# Substitutions in a minibinder against a Deinococcus DinB-like protein

The target was a DinB-like domain-containing protein from Deinococcus.

Target sequence: MLYPDGMTHAERLAQSFLAHRTALTTLLSEIPEESATHAPWDGAMTFISLGDHLDASSRGILAALGGQAPSRDVVPSQTLQEARMRLQDSGQQVTAALTALSDEDFARVVPAFGGRQMPVSQLAELLTAHEAHHKGQMWLMARQVGVKPPFFMSM

Starting binder sequence: MEYASEQAKLAAELFEAANELKEPEKIKEVAKKILKNLSPEEQEKVVENFLELYFFFSDSPKAIKLMEKLMEEVLKELNE

The two are predicted to dock like this:
Amino acid sequence: MLYPDGMTHAERLAQSFLAHRTALTTLLSEIPEESATHAPWDGAMTFISLGDHLDASSRGILAALGGQAPSRDVVPSQTLQEARMRLQDSGQQVTAALTALSDEDFARVVPAFGGRQMPVSQLAELLTAHEAHHKGQMWLMARQVGVKPPFFMSM
Amino acid sequence: MEYASEQAKLAAELFEAANELKEPEKIKEVAKKILKNLSPEEQEKVVENFLELYFFFSDSPKAIKLMEKLMEEVLKELNE
Repeated sequence: MLYPDGMTHAERLAQSFLAHRTALTTLLSEIPEESATHAPWDGAMTFISLGDHLDASSRGILAALGGQAPSRDVVPSQTLQEARMRLQDSGQQVTAALTALSDEDFARVVPAFGGRQMPVSQLAELLTAHEAHHKGQMWLMARQVGVKPPFFMSM
Repeated sequence: MEYASEQAKLAAELFEAANELKEPEKIKEVAKKILKNLSPEEQEKVVENFLELYFFFSDSPKAIKLMEKLMEEVLKELNE
């Protein structure tokens, strides 16, 4: 039995984004707080600051859909739990926003990422690629602190 | 590529230069060249669009903070 009957393009991309976000929040739940500020090299992001970065970056799509510039004014999370909760919240909001788009909305061109004119579909794909890029970093970091990571994505 | 404004286009040019040059003082010099004939309001818009790009594509909190500082210096030096 095939399952994609009636699934919109926006729903497919929302599902793809959510798969990456879910793997990330699962990993963060397995990292002990004493490892929260581990960075893989000098000047790199920590588990906490990567979480905050991904949270802020994903909220950028919500700003673009609302015709507003994203905030770069990131208030640092104090714990991994806080960063994880923020990521879950933004993941839910972004997924809901994408899922609610009609095909016409999804094809609409908006200014994003420094005023580039992008279809919402390409914005969603770029966000998902950005998520996957940092997920790879986080999986490596887990090994560095002695945590065996989960599978990197659900099927 | 289409842009919402001339300021967004100039920010994209600065972003490309930053990626190519990598050295802070060279990036600062290009930023001054791009911004010198703009009003302070236009300069601020270019910088904000540029920093939005830099934030998203950088892997380094230190590099992001340095670039924010360098752009503040550029704006200050151009308007002295």

All structures and binding effects described here were computed, and only experiments could confirm them.

## S5N

The first candidate changed S5, a serine in the binder's N-terminal loop that had no steady contact with the target. Predicted binding was unchanged. Asparagine found no lasting partner either, so exchanging these small polar residues probably mattered little at this position. The starting design remained the incumbent, the design against which the next candidate was compared.

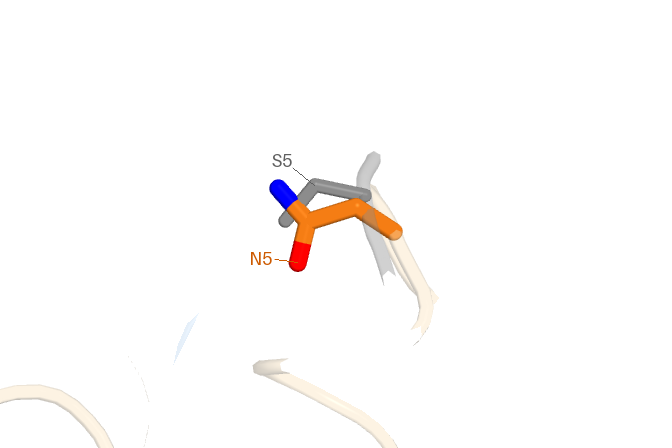
S5N, with the old side chain in gray and the new one in orange; target residues, blue in these close-ups, are too distant to be drawn here. The close-ups each come from a single predicted structure, whose polar contacts are dashed; the text follows the consensus of the predictions, so the two can differ.

## K62T

K62, in the binder's fourth helix, formed a salt bridge with target D42 and lay against target G43. With threonine in its place, predicted binding improved. The salt bridge was gone, but T62 kept the contact with G43 and added a hydrogen bond to its backbone. A short polar residue may suit this target loop better than lysine, which has a long, flexible chain to immobilize. K62T was carried forward.

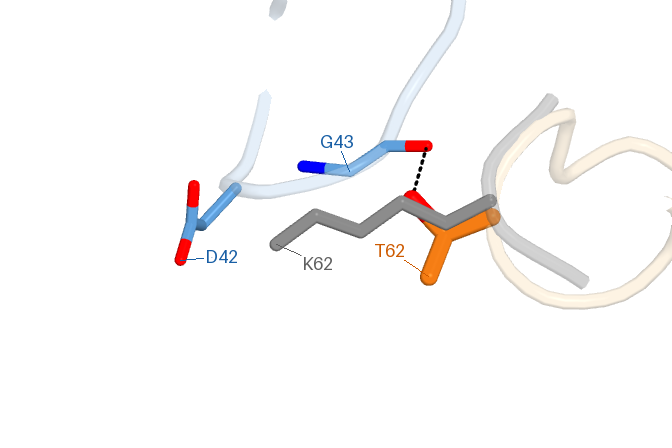
K62T beside target residues D42 and G43.

## L53S and F55A

Both substitutions fell in the binder's third helix. L53 rested against target G114, while F55 spread across target H53, A56, S57, R72, V74 and F113. The pair was predicted to be harmful.

S53 made hydrogen bonds to target R116 and the backbone of F113, but A55 only grazed target H53. Losing the broad aromatic surface is a plausible cause, although the effects of the two substitutions could not be separated. Neither was kept.

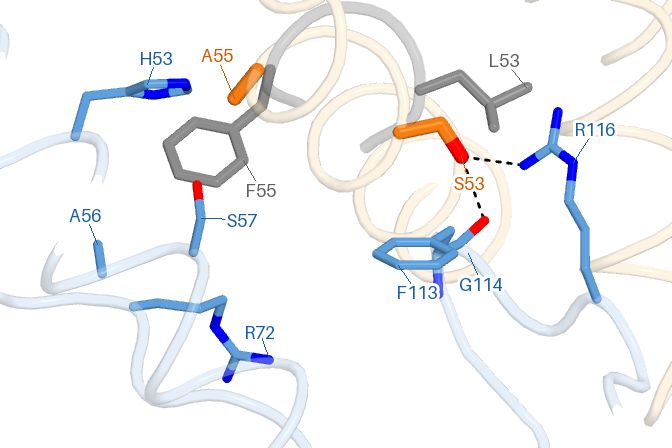
L53S and F55A with target H53, A56, S57, R72, F113, G114 and R116.

## L53R

This candidate replaced only binder L53, the leucine next to target G114, with arginine. The predicted effect was neutral. R53 leaned against target F113 but also brought its positive charge near that of target R116. Useful packing and repulsion may have offset each other. The K62T design stayed the incumbent.

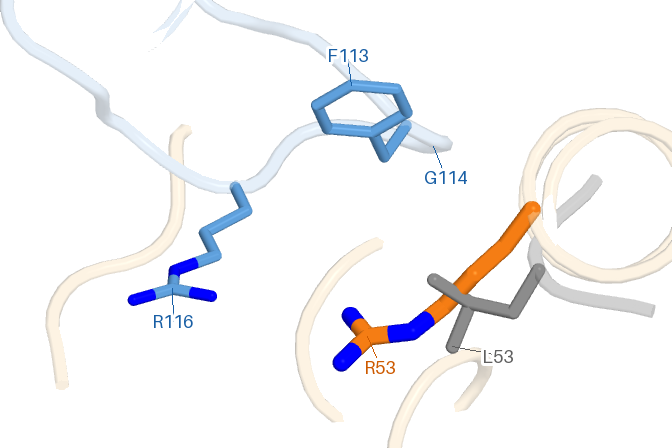
L53R near target F113, G114 and R116.

## F55Y and F57Y

Two phenylalanines of the binder's third helix each gained a hydroxyl group. F55 had covered the patch around target H53 and R72, and F57 had touched target L126. The candidate was predicted to bind about as well as the incumbent.

Y55 stayed against target H53 and R72 and hydrogen-bonded to H53, while Y57 contacted and hydrogen-bonded to target R116. The salt bridge between binder E48 and target R72 disappeared. New hydrogen bonds need not bring a net gain, since polar groups give up water to form them. The pair was not retained.

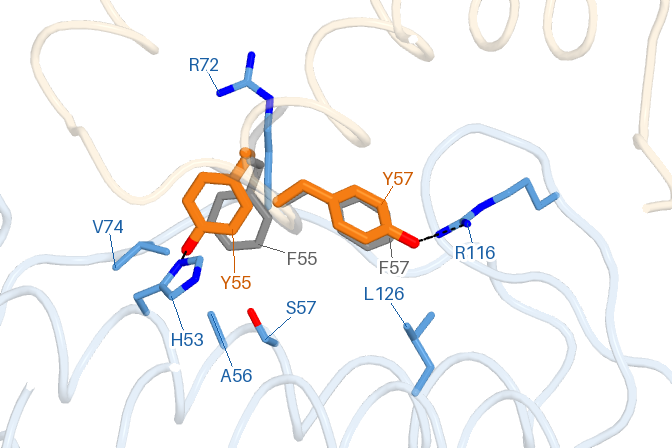
F55Y and F57Y with target H53, A56, S57, R72, V74, R116 and L126.

## L53M

Binder L53, adjoining target G114, was next exchanged for the more flexible methionine. Predicted binding was reduced. M53 reached both G114 and R116 of the target, but binder E48 and F55 lost their contacts with target R72. Those losses are an incomplete explanation, because the E48 salt bridge had also vanished with L53R at no predicted cost. Leucine was kept.

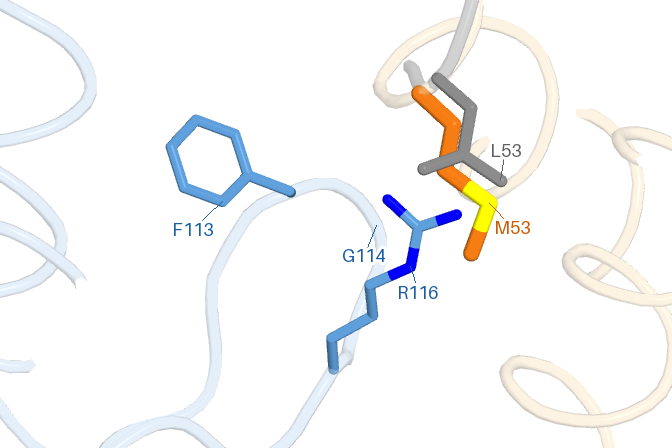
L53M near target F113, G114 and R116.

## A4S

A4, in the binder's N-terminal loop, made a backbone-to-backbone hydrogen bond with target G115 and lay against target Q117. Serine here had a negative predicted effect.

S4 held no steady contact, and its neighbours let go too: binder E2 lost its backbone hydrogen bond with target Q117, and binder Y3 left target R116. The added hydroxyl may have favored a loop conformation that fitted poorly along this target strand. The substitution was discarded.

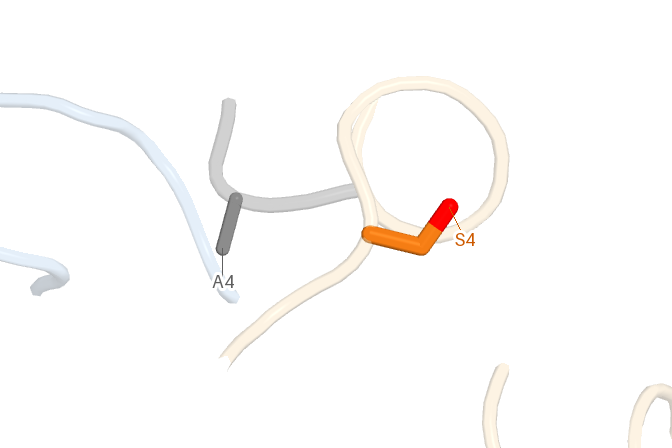
A4S, with the old binder laid onto the new pose and no target residue near enough to be drawn.

## A4G

The same binder alanine, with its contacts to target G115 and Q117, was changed to glycine. This was predicted to be harmless. G4 only brushed those residues, but the contacts of binder E2 and Y3 survived. Comparison with serine suggests that keeping the surrounding segment in place mattered more than the alanine methyl group itself. With no predicted gain, the incumbent stood.

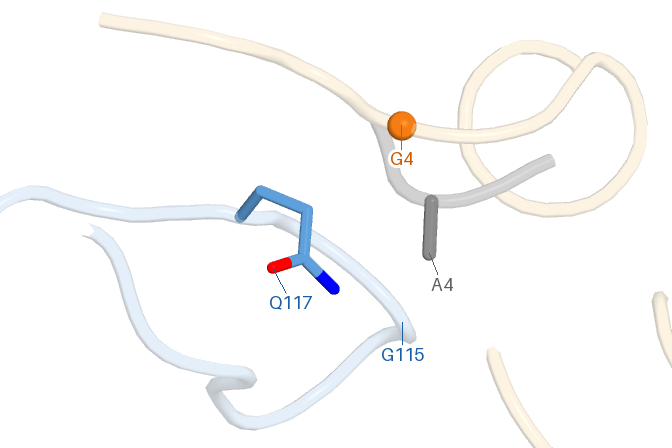
A4G beside target G115 and Q117.

## E52S

E52, in the binder's third helix, lay against target F113 and G114 and hydrogen-bonded to the G114 backbone. Shortening it to serine left predicted binding unchanged.

S52 preserved the hydrogen bond to G114, which suggests that this spot needed a polar partner more than a negative charge. The binder's N-terminal loop also rearranged, with Y3 forming a backbone hydrogen bond to target Q117 as E2 and A4 lost theirs to the strand. E52S was not carried forward.

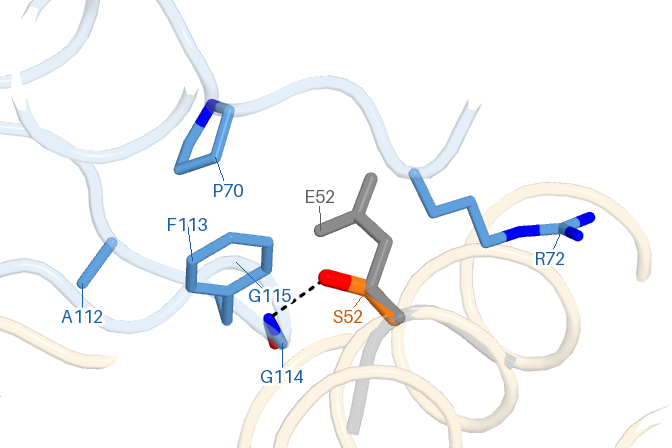
E52S with target P70, R72 and A112 through G115.

## L51F and D59G

L51, in the binder's third helix, rested on target R72. D59, in the loop after that helix, hydrogen-bonded to target H133 and Q137. The candidate carrying phenylalanine and glycine at these positions was predicted to bind much worse.

F51 made only marginal contact with target R72, and G59 with target H53. Glycine removed the carboxylate that had engaged H133 and Q137 and may have loosened the loop. That is a reasonable explanation, but the bulkier residue at 51 could also have contributed. Both substitutions were dropped.

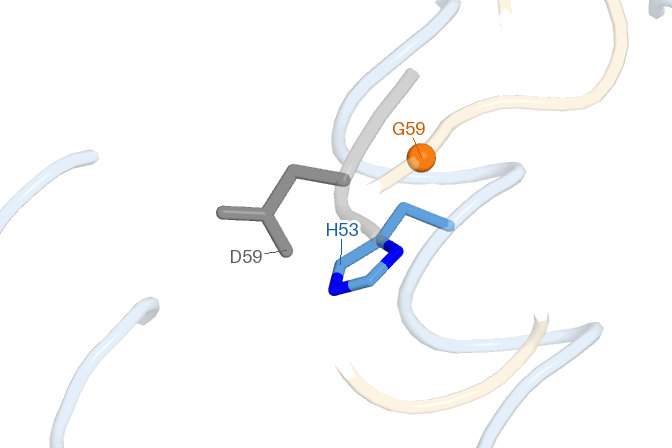
D59G near target H53, with the old binder laid onto the new pose.

## F57H

Binder F57, which touched target L126 from the third helix, became the smaller, more polar histidine. Predicted binding stayed about the same. H57 had no steady target contact, while binder F56 gained one with target L127. Binder D59 lost its hydrogen bond to target H133 and formed a backbone one with target M45. The F57 contact thus appeared dispensable, or easily compensated. The incumbent was retained.

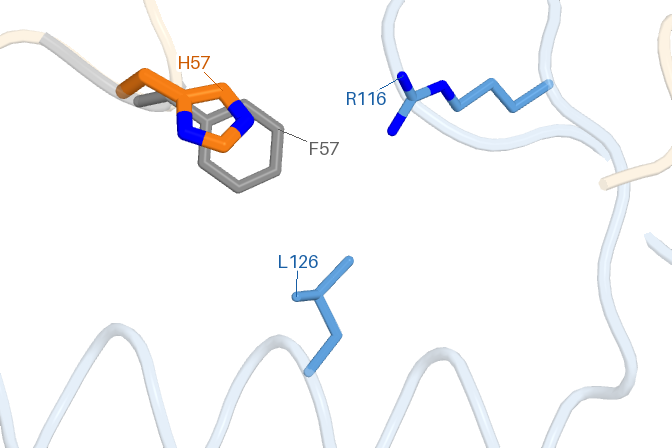
F57H with target R116 and L126.

## F56Y

F56, in the binder's third helix, nestled among target S57, F113, L126 and H130, and its backbone hydrogen-bonded to H130. Tyrosine was predicted to be harmless. Y56 reproduced all these contacts, so the ring probably did the work, with the hydroxyl accommodated but adding little. Phenylalanine remained in the incumbent.

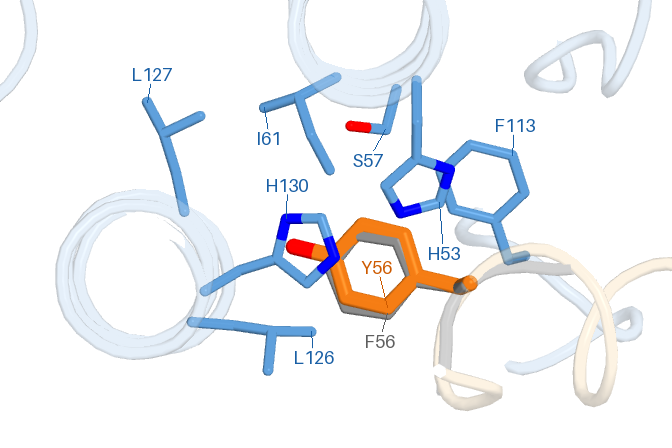
F56Y among target H53, S57, I61, F113, L126, L127 and H130.

## A8V and E48Q

A8, in the binder's first helix, sat against target G115, and E48, in the third, formed a salt bridge with target R72. Together, valine and glutamine reduced predicted binding.

V8 touched target G115 and R116, and Q48 kept a neutral hydrogen bond to R72. However, binder E2, Y3 and A4 all lost interactions with the target strand from G115 to Q117. The larger valine may have pushed this segment away, though the lost charge at 48 cannot be excluded as a cause. Neither substitution was kept.

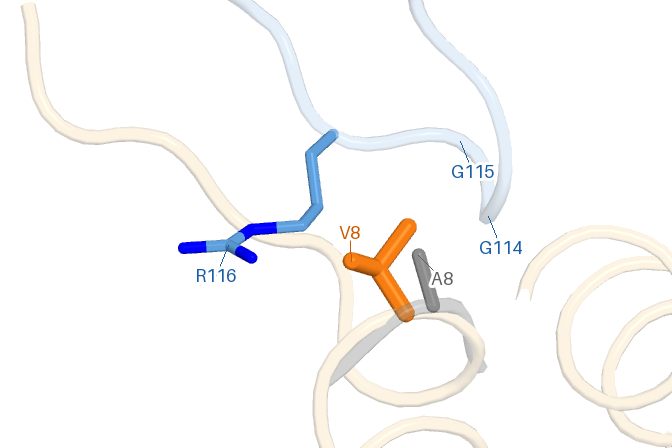
A8V beside target G114, G115 and R116.

## N49T

N49, in the binder's third helix, lay against target G114 and was replaced by threonine. The predicted effect was strongly negative. The complex could no longer be modelled with confidence, so no new contacts could be assigned. Threonine branches right next to the backbone, and one possibility is that this shape did not fit so close to the target's glycine loop. The incumbent was unchanged.

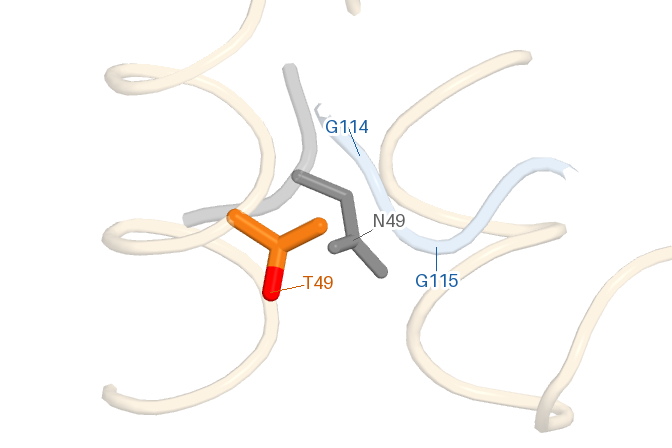
N49T with target G114 and G115.

## P61E

P61, at the start of the binder's fourth helix, contacted target A44 and M45. Changing it to glutamate was predicted to be helpful.

E61 stayed against target M45, hydrogen-bonded to target S49 and made a backbone-to-backbone hydrogen bond with target G43. Binder T62 also gained a backbone bond with G43. Proline lacks an amide hydrogen, so replacing it probably supplied a backbone donor as well as a side chain able to reach S49. The new incumbent carried K62T and P61E.

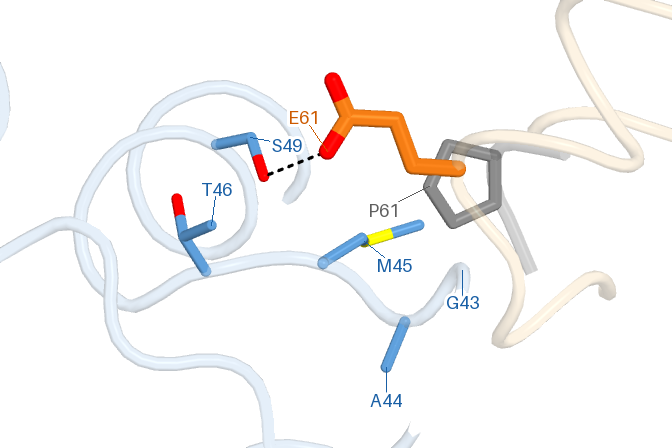
P61E with target G43, A44, M45, T46 and S49.

## E2K and N49G

E2, in the binder's N-terminal loop, touched target Q117 and shared a backbone hydrogen bond with it. N49 lay against target G114. With lysine and glycine at these positions, the candidate was predicted to bind better.

K2 retained the backbone bond, G49 only skimmed target F113 and G114, and binder F56 gained a contact with target I61. Removing the side chain at 49 may have let the helix settle more comfortably, which would fit the result with threonine. The charge reversal at 2 could also have helped, and neither substitution was tested alone. Both joined the incumbent.

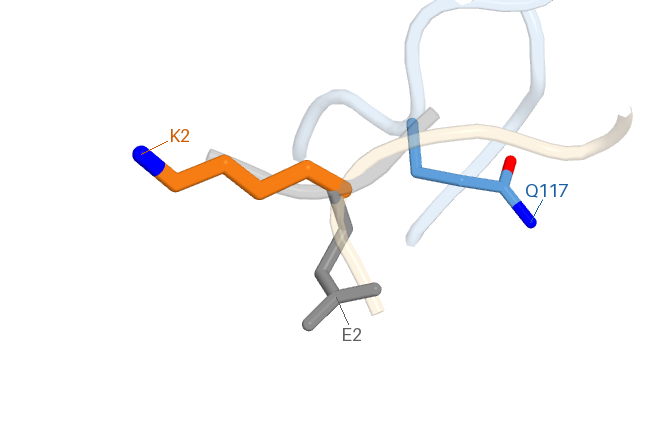
E2K beside target Q117.

## F55R

In this incumbent, binder F55 lay against target H53 and A56. Arginine in its place sharply reduced predicted binding. R55 scarcely reached target H53, and binder E52 lost contact with target P70. A flexible, charged chain was probably a poor replacement for a flat ring, consistent with the earlier candidates containing tyrosine or alanine here. F55 was kept.

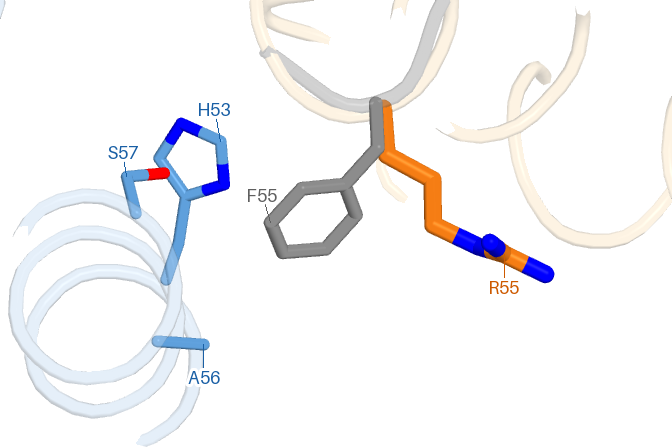
F55R with target H53, A56 and S57.

## F56Y and S58Q

Binder F56 now contacted target S57, I61, F113, L126 and H130, while S58, in the following binder loop, lightly touched target M45, H53 and H134. Introducing tyrosine and glutamine was predicted to be harmful.

Y56 lost the contact with target I61 but kept the others and hydrogen-bonded to the L126 backbone. Q58 only grazed target M45 and H53. The earlier neutral result for F56Y casts suspicion on the larger glutamine, but the incumbent had changed since then, so the cause remained uncertain. The pair was not adopted.

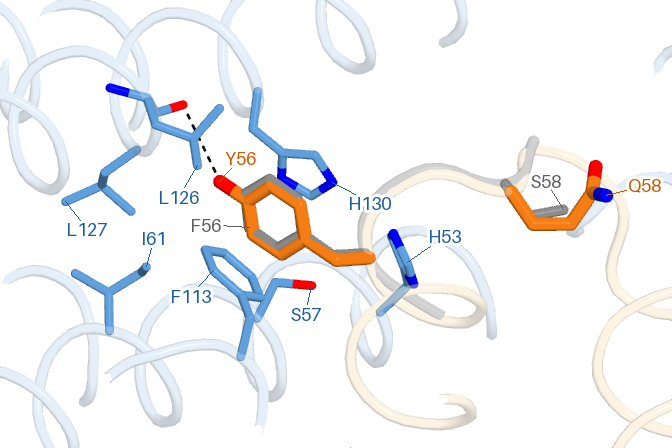
F56Y and S58Q with target H53, S57, I61, F113, L126, L127 and H130.

## The resulting design

The best design overall carried E2K, N49G, P61E and K62T. It was predicted to bind much better than the starting design, and its interface was modelled with confidence.

Final binder sequence: MKYASEQAKLAAELFEAANELKEPEKIKEVAKKILKNLSPEEQEKVVEGFLELYFFFSDSETAIKLMEKLMEEVLKELNE

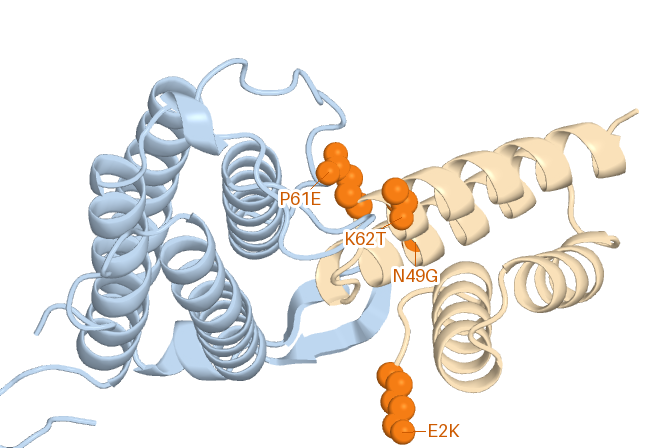
The whole final complex, with the target in pale blue, the binder in pale orange and the side chains that differ from the start as orange spheres.

## What this target wants from a binder

The predictions favored aromatic rings at the centre of the interface: binder F55 against target H53 and A56, and binder F56 among target S57, I61, F113, L126 and H130. Tyrosine was tolerated at each in some candidates but brought no gain, and arginine at 55 was strongly disfavored.

At the target loop around G43, they favored glutamate at binder position 61 and threonine at 62, with backbone groups free to hydrogen-bond. They also supported keeping binder D59 facing target H133 and Q137, although its removal was tested only alongside L51F.

Along target F113 to Q117, the favored binder residues were small: alanine or glycine at 4, alanine at 8 and glycine at 49, the last together with K2. These positions accompanied backbone pairing between the binder's N-terminal loop and the target strand. Binder position 52 accepted glutamate or serine as a partner for the G114 backbone, while 5 and 57 tolerated the changes tried. The predictions argued against serine at 4, methionine at 53 and especially threonine at 49, and less directly against added bulk at 8 or 58.